How does a small protein grip a helical surface where greasy side chains lie among polar groups and exposed backbone? It has to cover the nonpolar parts without depriving the polar ones of hydrogen bonds. The target here is a STAS domain-containing protein from Streptomycetaceae, possibly just one domain of it, and the design is an 89-residue minibinder.

Target sequence: MNTTEPLTITVQHSAPGRVVLTLSGPCDFETVDDLRRAADGALARVPAPQCLTLDFTAVDACDSSGLSAMIWIKRCTDTDGVQLHLVGLNQHQRQVMVITGLDGYLADALTGPCQDHGEETAAATAT

Starting binder sequence: SRELREIEEGIEDSIRQIEENFDDEPSKDLLLVVEAYLVFIQHQIYDFEELRKVVKKFLKSLRKNKNKVTKSEFLSFLKELKDKAKKLQ

Predicted starting complex, target first:
Amino acid sequence: MNTTEPLTITVQHSAPGRVVLTLSGPCDFETVDDLRRAADGALARVPAPQCLTLDFTAVDACDSSGLSAMIWIKRCTDTDGVQLHLVGLNQHQRQVMVITGLDGYLADALTGPCQDHGEETAAATAT
Amino acid sequence: SRELREIEEGIEDSIRQIEENFDDEPSKDLLLVVEAYLVFIQHQIYDFEELRKVVKKFLKSLRKNKNKVTKSEFLSFLKELKDKAKKLQ
Repeated sequence: MNTTEPLTITVQHSAPGRVVLTLSGPCDFETVDDLRRAADGALARVPAPQCLTLDFTAVDACDSSGLSAMIWIKRCTDTDGVQLHLVGLNQHQRQVMVITGLDGYLADALTGPCQDHGEETAAATAT
Repeated sequence: SRELREIEEGIEDSIRQIEENFDDEPSKDLLLVVEAYLVFIQHQIYDFEELRKVVKKFLKSLRKNKNKVTKSEFLSFLKELKDKAKKLQ
């Protein structure tokens, strides 16, 4: 008899236009719908965020379902004009992405912190 | 097309990565890479029916074998997929 550990998702609004989803636990077939729903909820805010961060630091296991969710979220953020940022991926997870070529698809999300994309439209007001 | 060339080059990069990073021994890590690759490649090849057929055949075989795969079997699949992508150019 198997028990499934839950995925815990904490939502933080750390700065105007920035939402962070901090993940703890497994990201797999049993839990991945919770991640999709949390990301969808974050993107549905009014006003929409400029940047969505997924923090994988406390994620023990991430299988192909978890990677599928990352691809899905990337498409959603591209559609909405939201910058996606993935942090806390361990060396093993990053190696899987390199081996599969997924790191190229997610390259902007894997490099550096969120940039102020709205700066070209709103940067003058933030001087 | 440029899209097919990029797919072919990506497959070649993945072949090199598999050759460099895995022994012939079956492993949970190899299965993770295989599953991740299948998720990603199906996204990339959505519009290329001939490539989808190669992937679907491999998927059927993988599931029939209870998700067991050797390095050699996966490399054989990647080489078949690469050759098909090259032929379609």

Every structure and binding outcome described here is computed, not measured. Each candidate is made from, and compared with, the incumbent, the best design so far. Residues numbered below 62 are the binder's; the rest are the target's unless stated otherwise.

Problem: Binder Ser14, in helix 1, hydrogen-bonds to the target's Ile99 backbone, while Leu32, in helix 2, touches Asp63, His92 and Val96. What do S14G and L32I do?

Solution: The calculation strongly disfavors the pair and finds no reliable binding arrangement. Glycine and β-branched isoleucine may both destabilize their helices, but their effects cannot be separated.

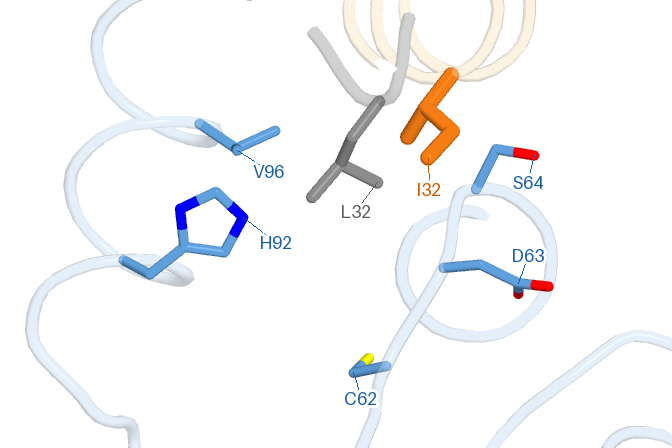
L32I beside target Asp63, His92 and Val96, with the old side chain gray, the new one orange and target residues blue. The close-ups each come from a single predicted structure, whose polar contacts are dashed; the text follows the consensus of the predictions, so the two can differ.

Problem: Gln17, in helix 1, rests on target Ile99, and Glu35, in helix 2, grazes Ser64. How do Q17E and E35Q fare?

Solution: They come out far behind in the prediction, with no dependable placement. A negative charge beside nonpolar Ile99 may contribute.

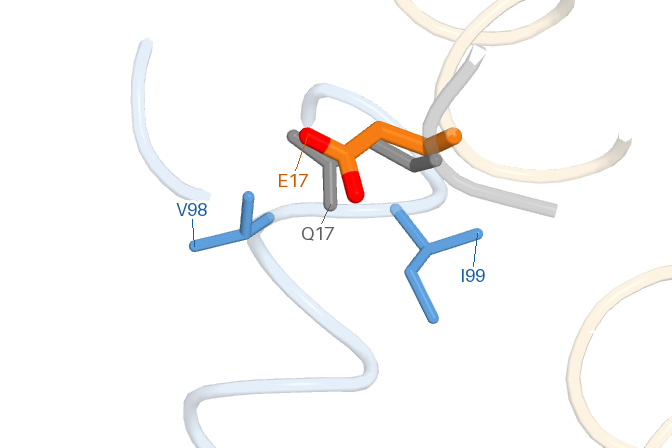
Q17E near target Val98 and Ile99.

Problem: Ser14 and Gln17 both engage target Ile99. What happens with S14E and Q17K?

Solution: This candidate is favored by the calculation and becomes the incumbent, carrying both changes forward. Glu14 lies against Thr100, and Lys17 touches Ile99 while hydrogen-bonding to the Val98 backbone, although binder Ile18 leaves Ile99. Lysine plausibly suits this edge because it combines a hydrocarbon stem with a hydrogen-bond donor.

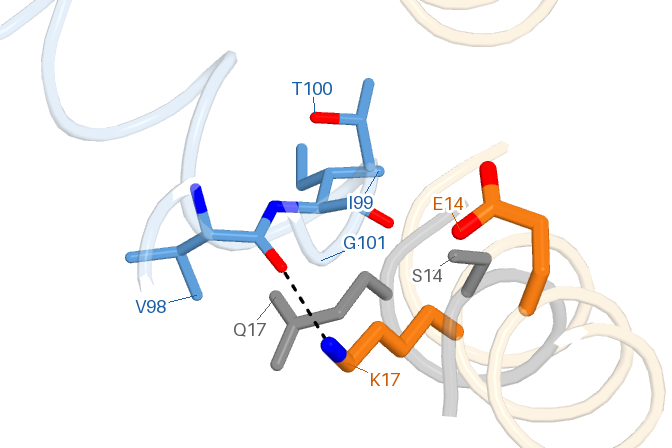
Q17K and S14E with target Val98, Ile99 and Thr100.

Problem: Glu14 meets target Thr100, and Val33, in helix 2, covers Ile99 and Thr100. What follows from E14L and V33H?

Solution: They are predicted to weaken binding greatly. The binder sits differently, and neither new residue keeps a consistent contact. Histidine may be too bulky or polar for valine's place.

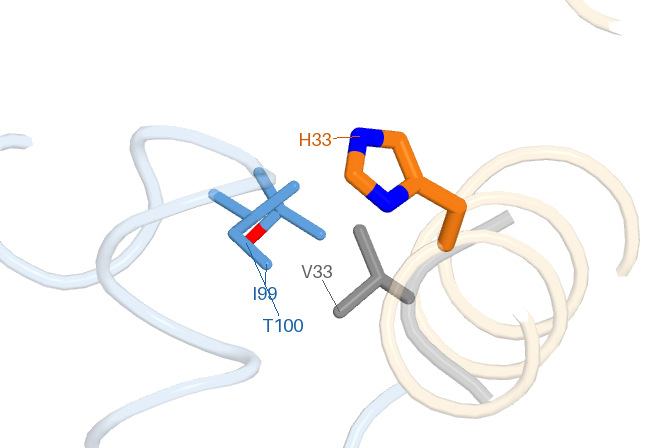
V33H beside target Ile99 and Thr100.

Problem: Lys17 engages target Val98 and Ile99; Phe40, in helix 2, touches Ile71, Leu102 and Tyr105; the binder's loop residue Asn67 has no regular partner. What of K17E, F40H and N67G?

Solution: The candidate falls far behind in the prediction. Glu17 touches Ile99 but cannot donate lysine's hydrogen bond. His40 bonds to the Thr100 backbone and touches Gly101 and Leu102, abandoning Ile71 and Tyr105, and binder His43 loses its bond to Tyr105. The new polar contact probably cannot repay these losses.

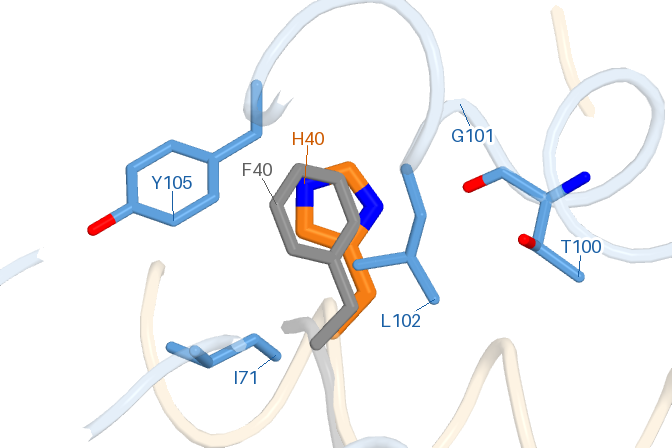
F40H among target Ile71, Thr100, Leu102 and Tyr105.

Problem: Glu14 lies on target Thr100, and Glu35 just reaches Ser64. How do E14M and E35D compare?

Solution: They are heavily disfavored by the calculation. No trustworthy complex emerges, and the modest original contacts do not explain so large a drop.

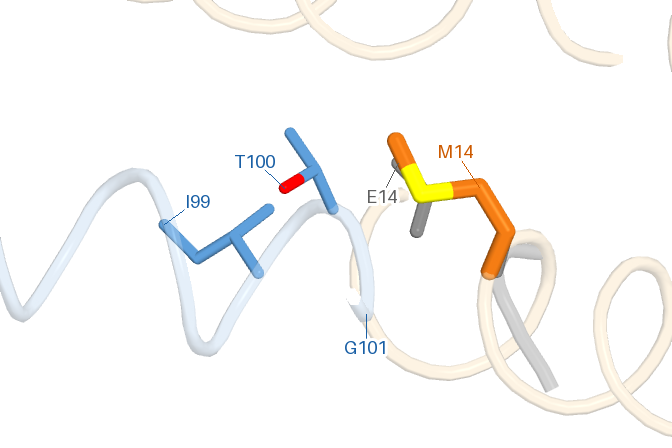
E14M near target Ile99, Thr100 and Gly101.

Problem: Val33 covers target Ile99 and Thr100. His43, late in helix 2, touches Ile71 and Arg75 and hydrogen-bonds to Tyr105. What do V33A and H43Q bring?

Solution: Predicted binding weakens sharply, and the binder's position becomes uncertain. Trimming valine and removing the ring may thin the packing in two places.

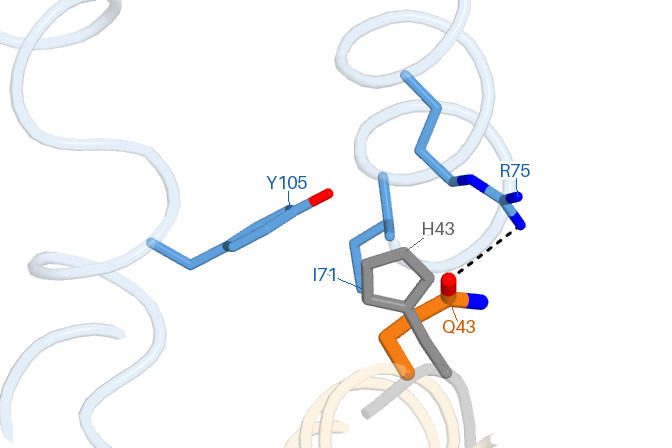
H43Q with target Ile71, Arg75 and Tyr105.

Problem: Along helix 2, Asp29 brushes target His92, Val33 meets Ile99 and Thr100, and Glu35 skims Ser64. What is the effect of D29S, V33F and E35G?

Solution: The prediction puts this candidate far behind, without a credible docking. Phenylalanine could crowd the interface, and glycine could loosen the helix.

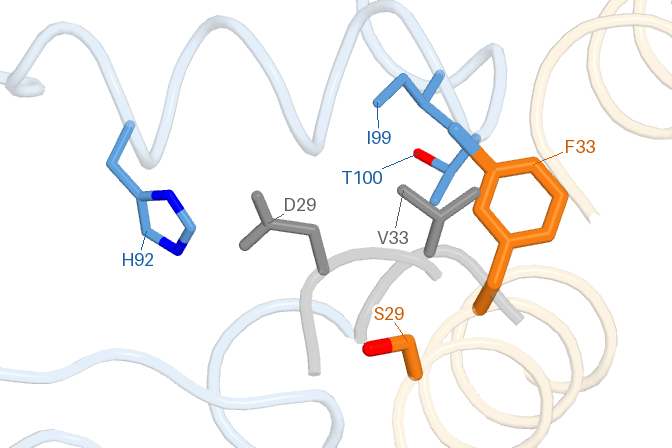
V33F and D29S near target His92, Ile99 and Thr100.

Problem: Lys17 bonds to the target's Val98 backbone and shares Ile99 with Phe22, in the loop after helix 1. What about K17M and F22Y?

Solution: The calculation rates them about level with the incumbent, which stays. Met17 lies against Val98 and Ile99, and Tyr22 still touches Ile99. Nonpolar packing may substitute for the lost hydrogen bond.

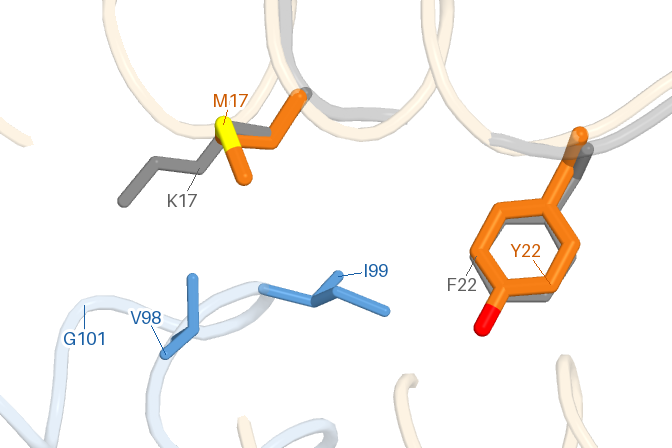
K17M and F22Y beside target Val98 and Ile99.

Problem: Asn21, in helix 1, touches target Ile99, while His43 spans Ile71, Arg75 and Tyr105. How do N21Y and H43L perform?

Solution: They come out behind in the prediction. Tyr21 keeps Ile99, but Leu43 gives up Ile71 and the hydrogen bond to Tyr105. Glu14 also loses Thr100, and Phe40 loses Ile71. Position 43 may need a suitable polar group.

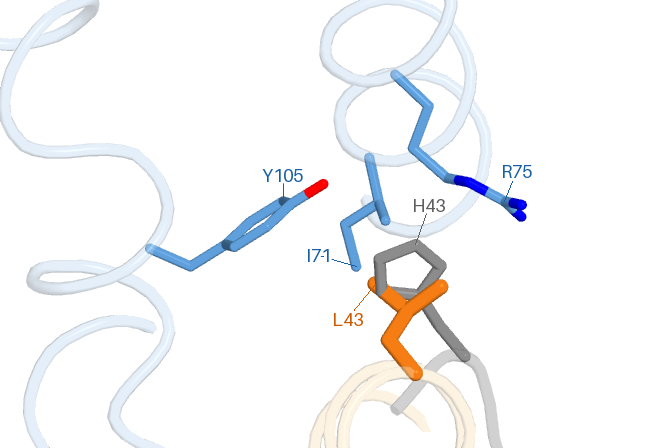
H43L with target Ile71, Arg75 and Tyr105.

Problem: Lys17 holds target Val98 and Ile99, Asp29 grazes His92, and Phe40 contacts Ile71, Leu102 and Tyr105. Where do K17Y, D29T and F40Y lead?

Solution: The calculation strongly disfavors them and cannot place the binder reliably. Burying the Tyr40 hydroxyl among nonpolar groups is one possible cost.

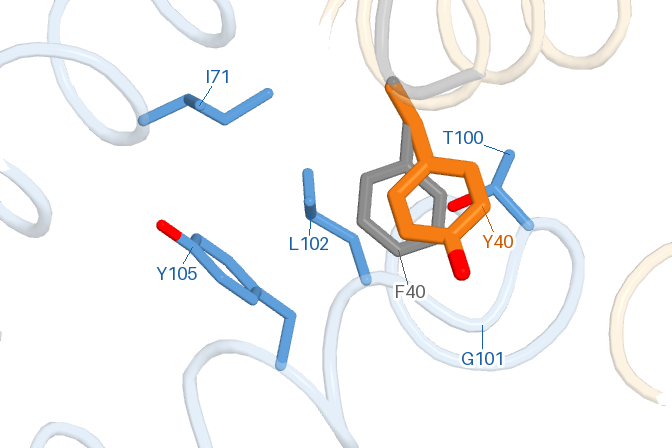
F40Y, laid onto the earlier design's pose, near target Ile71, Leu102 and Tyr105.

Problem: Asp29 lightly touches target His92, His43 engages Ile71, Arg75 and Tyr105, and loop residue Asp47 makes no lasting contact. What results from D29R, H43D and D47P?

Solution: Predicted binding is about unchanged, so the incumbent remains. In a different pose, Asp43 forms a salt bridge with Arg75, touches Ile71 and makes a backbone hydrogen bond with Ser68. Arg29 and Pro47 find no steady partners. The charge pair may offset losing Tyr105.

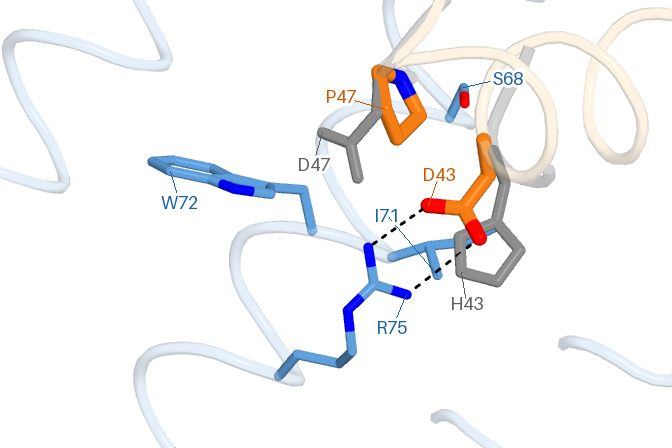
H43D and D47P near target Ser68, Ile71 and Arg75, with the old binder laid onto the new pose.

Problem: On helix 2, Leu32 touches target Val96, and Val39 touches Ser68. What do L32Y and V39L do?

Solution: They are predicted to weaken binding substantially. Yet Tyr32 spreads over Asp63, Ser64, Leu67, His92 and Val96 and hydrogen-bonds to Gln93 and the Cys62 backbone, while Leu39 adds Ser64. Farther along, Phe40 loses Ile71 and His43 its bond to Tyr105, suggesting that the added bulk disturbs the helix's seating.

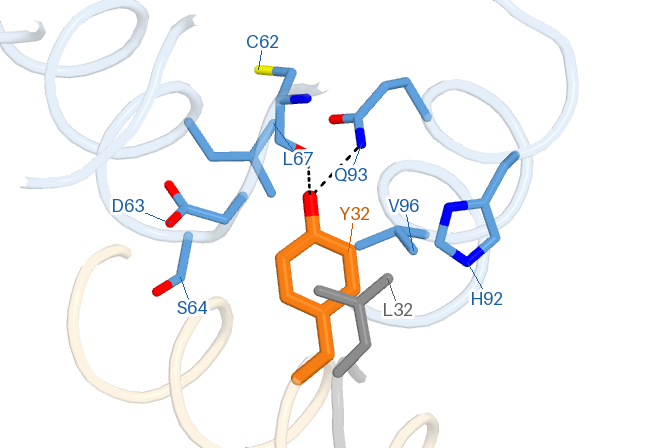
L32Y among target Cys62, Asp63, Leu67, His92, Gln93 and Val96.

Problem: Tyr37, in helix 2, rests on target Thr100, Val39 on Ser68, and Phe40 on Ile71, Leu102 and Tyr105. How do Y37Q, V39L and F40K fare?

Solution: They land far behind in the prediction, with no convincing complex. Exchanging two aromatic rings for polar chains probably strips away hydrophobic packing.

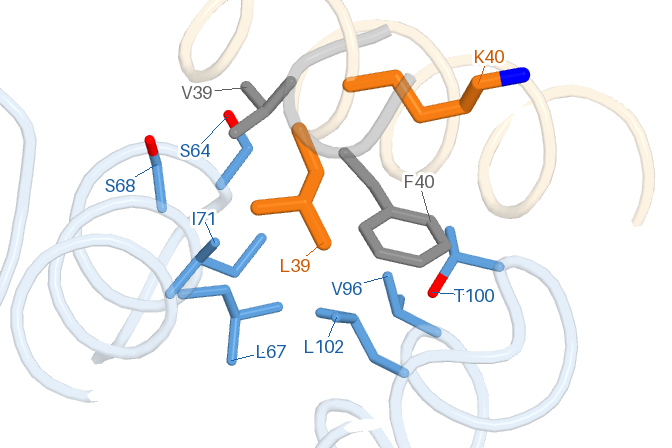
V39L and F40K with target Ser68, Ile71 and Leu102.

Problem: Val33 covers target Ile99 and Thr100, and Val39 meets Ser68. What happens with V33N and V39S?

Solution: The pair is strongly disfavored by the calculation, and placement is unresolved. These polar side chains likely cost more to bury than valine.

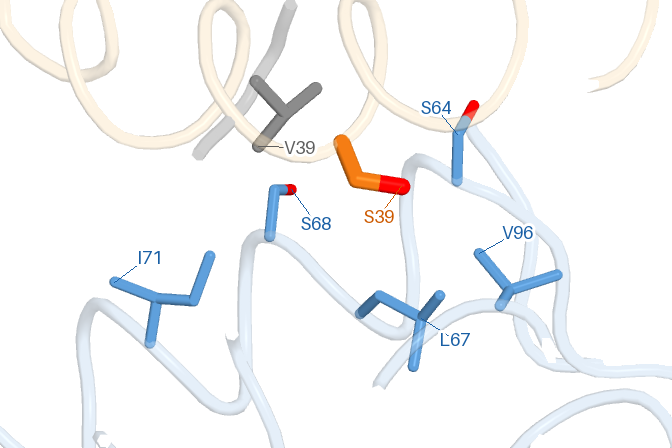
V39S near target Leu67, Ser68 and Ile71.

Problem: Lys17 bonds to target Val98 and joins Asn21 on Ile99, while Val39 touches Ser68. What about K17M, N21L and V39T?

Solution: Binding is predicted to weaken greatly. All three retain their neighbors, though Phe22 leaves Ile99, so the contacts explain little. Since K17M is tolerated alongside F22Y, suspicion falls on N21L or V39T.

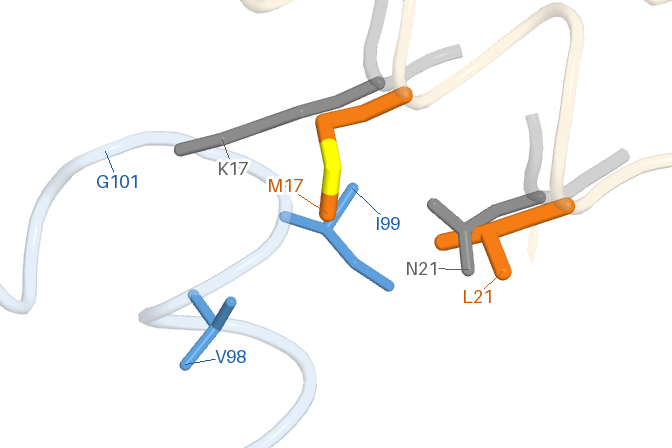
K17M and N21L beside target Val98 and Ile99.

Problem: Leu32 touches target Val96, Val33 covers Ile99 and Thr100, and His43 meets Ile71, Arg75 and Tyr105. What follows from L32K, V33E and H43D?

Solution: The prediction is roughly a tie, and the incumbent stays. The binder shifts, bringing Lys32 to Ile99 and leaving Glu33 without a stable contact. Asp43 again engages Ser68 and Ile71 and pairs with Arg75, which may support an alternative pose less dependent on Val33.

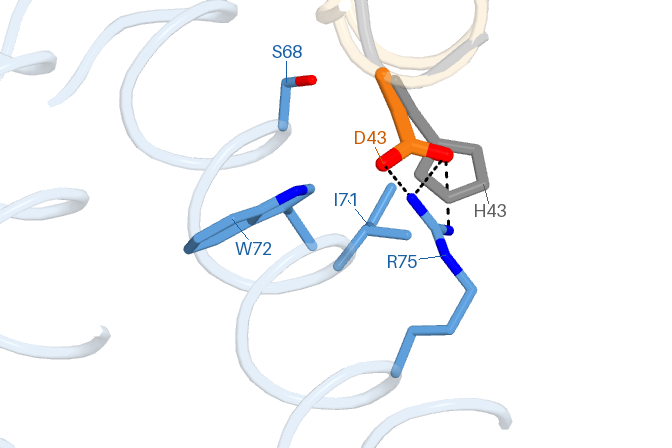
H43D near target Ser68, Ile71 and Arg75, with the old binder laid onto the new pose.

Problem: Loop residue Asp23 has no regular partner, Leu32 touches target Val96, and Ala36, in helix 2, only skims Ser64, Leu67, Val96 and Thr100. How do D23E, L32M and A36V compare?

Solution: They come out far ahead in the prediction, and all three pass into the new incumbent. Met32 reaches Asp63, Leu67, His92 and Val96, and Val36 settles against the residues alanine only skims. Glu35 gains a hydrogen bond to Ser64, and Val39 reaches Ile71, while Glu23 remains unengaged. Flexible methionine and compact valine probably fill spare room, although no change is tested alone.

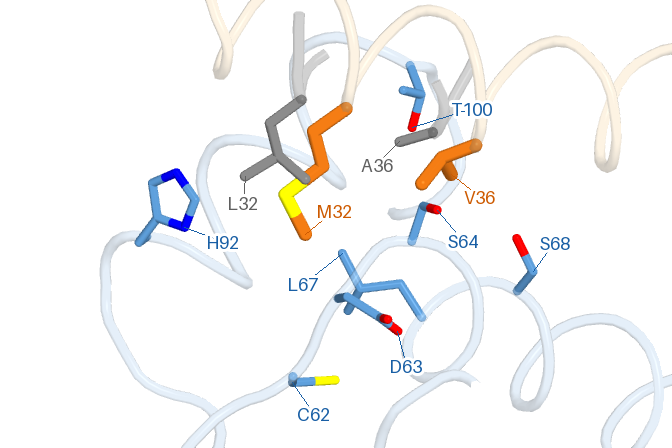
L32M and A36V with target Asp63, Ser64, Leu67, His92 and Thr100.

Problem: Asp29 now hydrogen-bonds to target His92, and Met32 contacts Asp63, Leu67, His92 and Val96. What do D29W and M32P do?

Solution: The calculation disfavors them by a wide margin. Trp29 touches His92 without the hydrogen bond, and Pro32 merely grazes Ser64. Proline lacks methionine's reach and may also distort the helix.

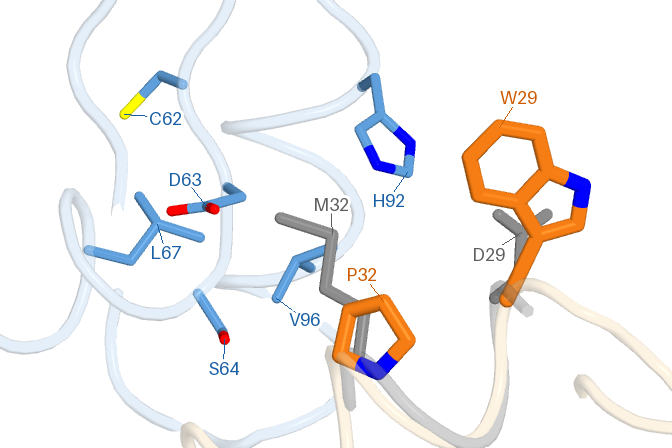
M32P and D29W near target Asp63, Ser64, His92 and Val96.

The best design overall carries S14E, Q17K, D23E, L32M and A36V, and comes out far ahead of the start in the prediction, with a confidently modelled interface.

Final binder sequence: SRELREIEEGIEDEIRKIEENFEDEPSKDLLMVVEVYLVFIQHQIYDFEELRKVVKKFLKSLRKNKNKVTKSEFLSFLKELKDKAKKLQ

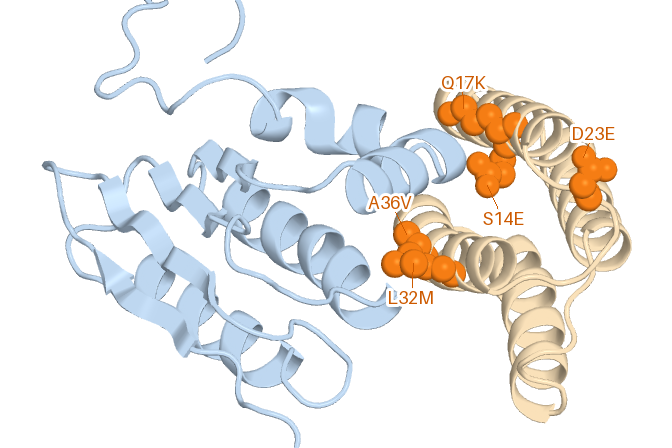
The final complex, with the target pale blue, the binder pale orange and side chains differing from the start as orange spheres.

The predictions favor a closely fitted nonpolar face on binder helix 2: flexible Met32 and compact Val33 and Val36 across target Leu67, Val96, Ile99 and Thr100; Val39 against Ser68 and Ile71; and aromatic rings at 37, over Thr100, and 40, among Ile71, Leu102 and Tyr105. Polar partners border this face, with Asp29 bonding to His92, Glu35 to Ser64 and His43 to Tyr105. Aspartate at 43, paired with Arg75, appears workable in another pose. Helix 1 contributes Glu14 at Thr100 and a long side chain at 17, lysine or methionine, which joins Asn21 and the loop's Phe22 around Ile99.

The calculations argue against glutamate at 17, polar groups at 40, proline or tyrosine at 32, and replacing valine at 33 or 39 in this pose, though each warning comes from combined changes. They favor filling small gaps while preserving contacts along the whole helix.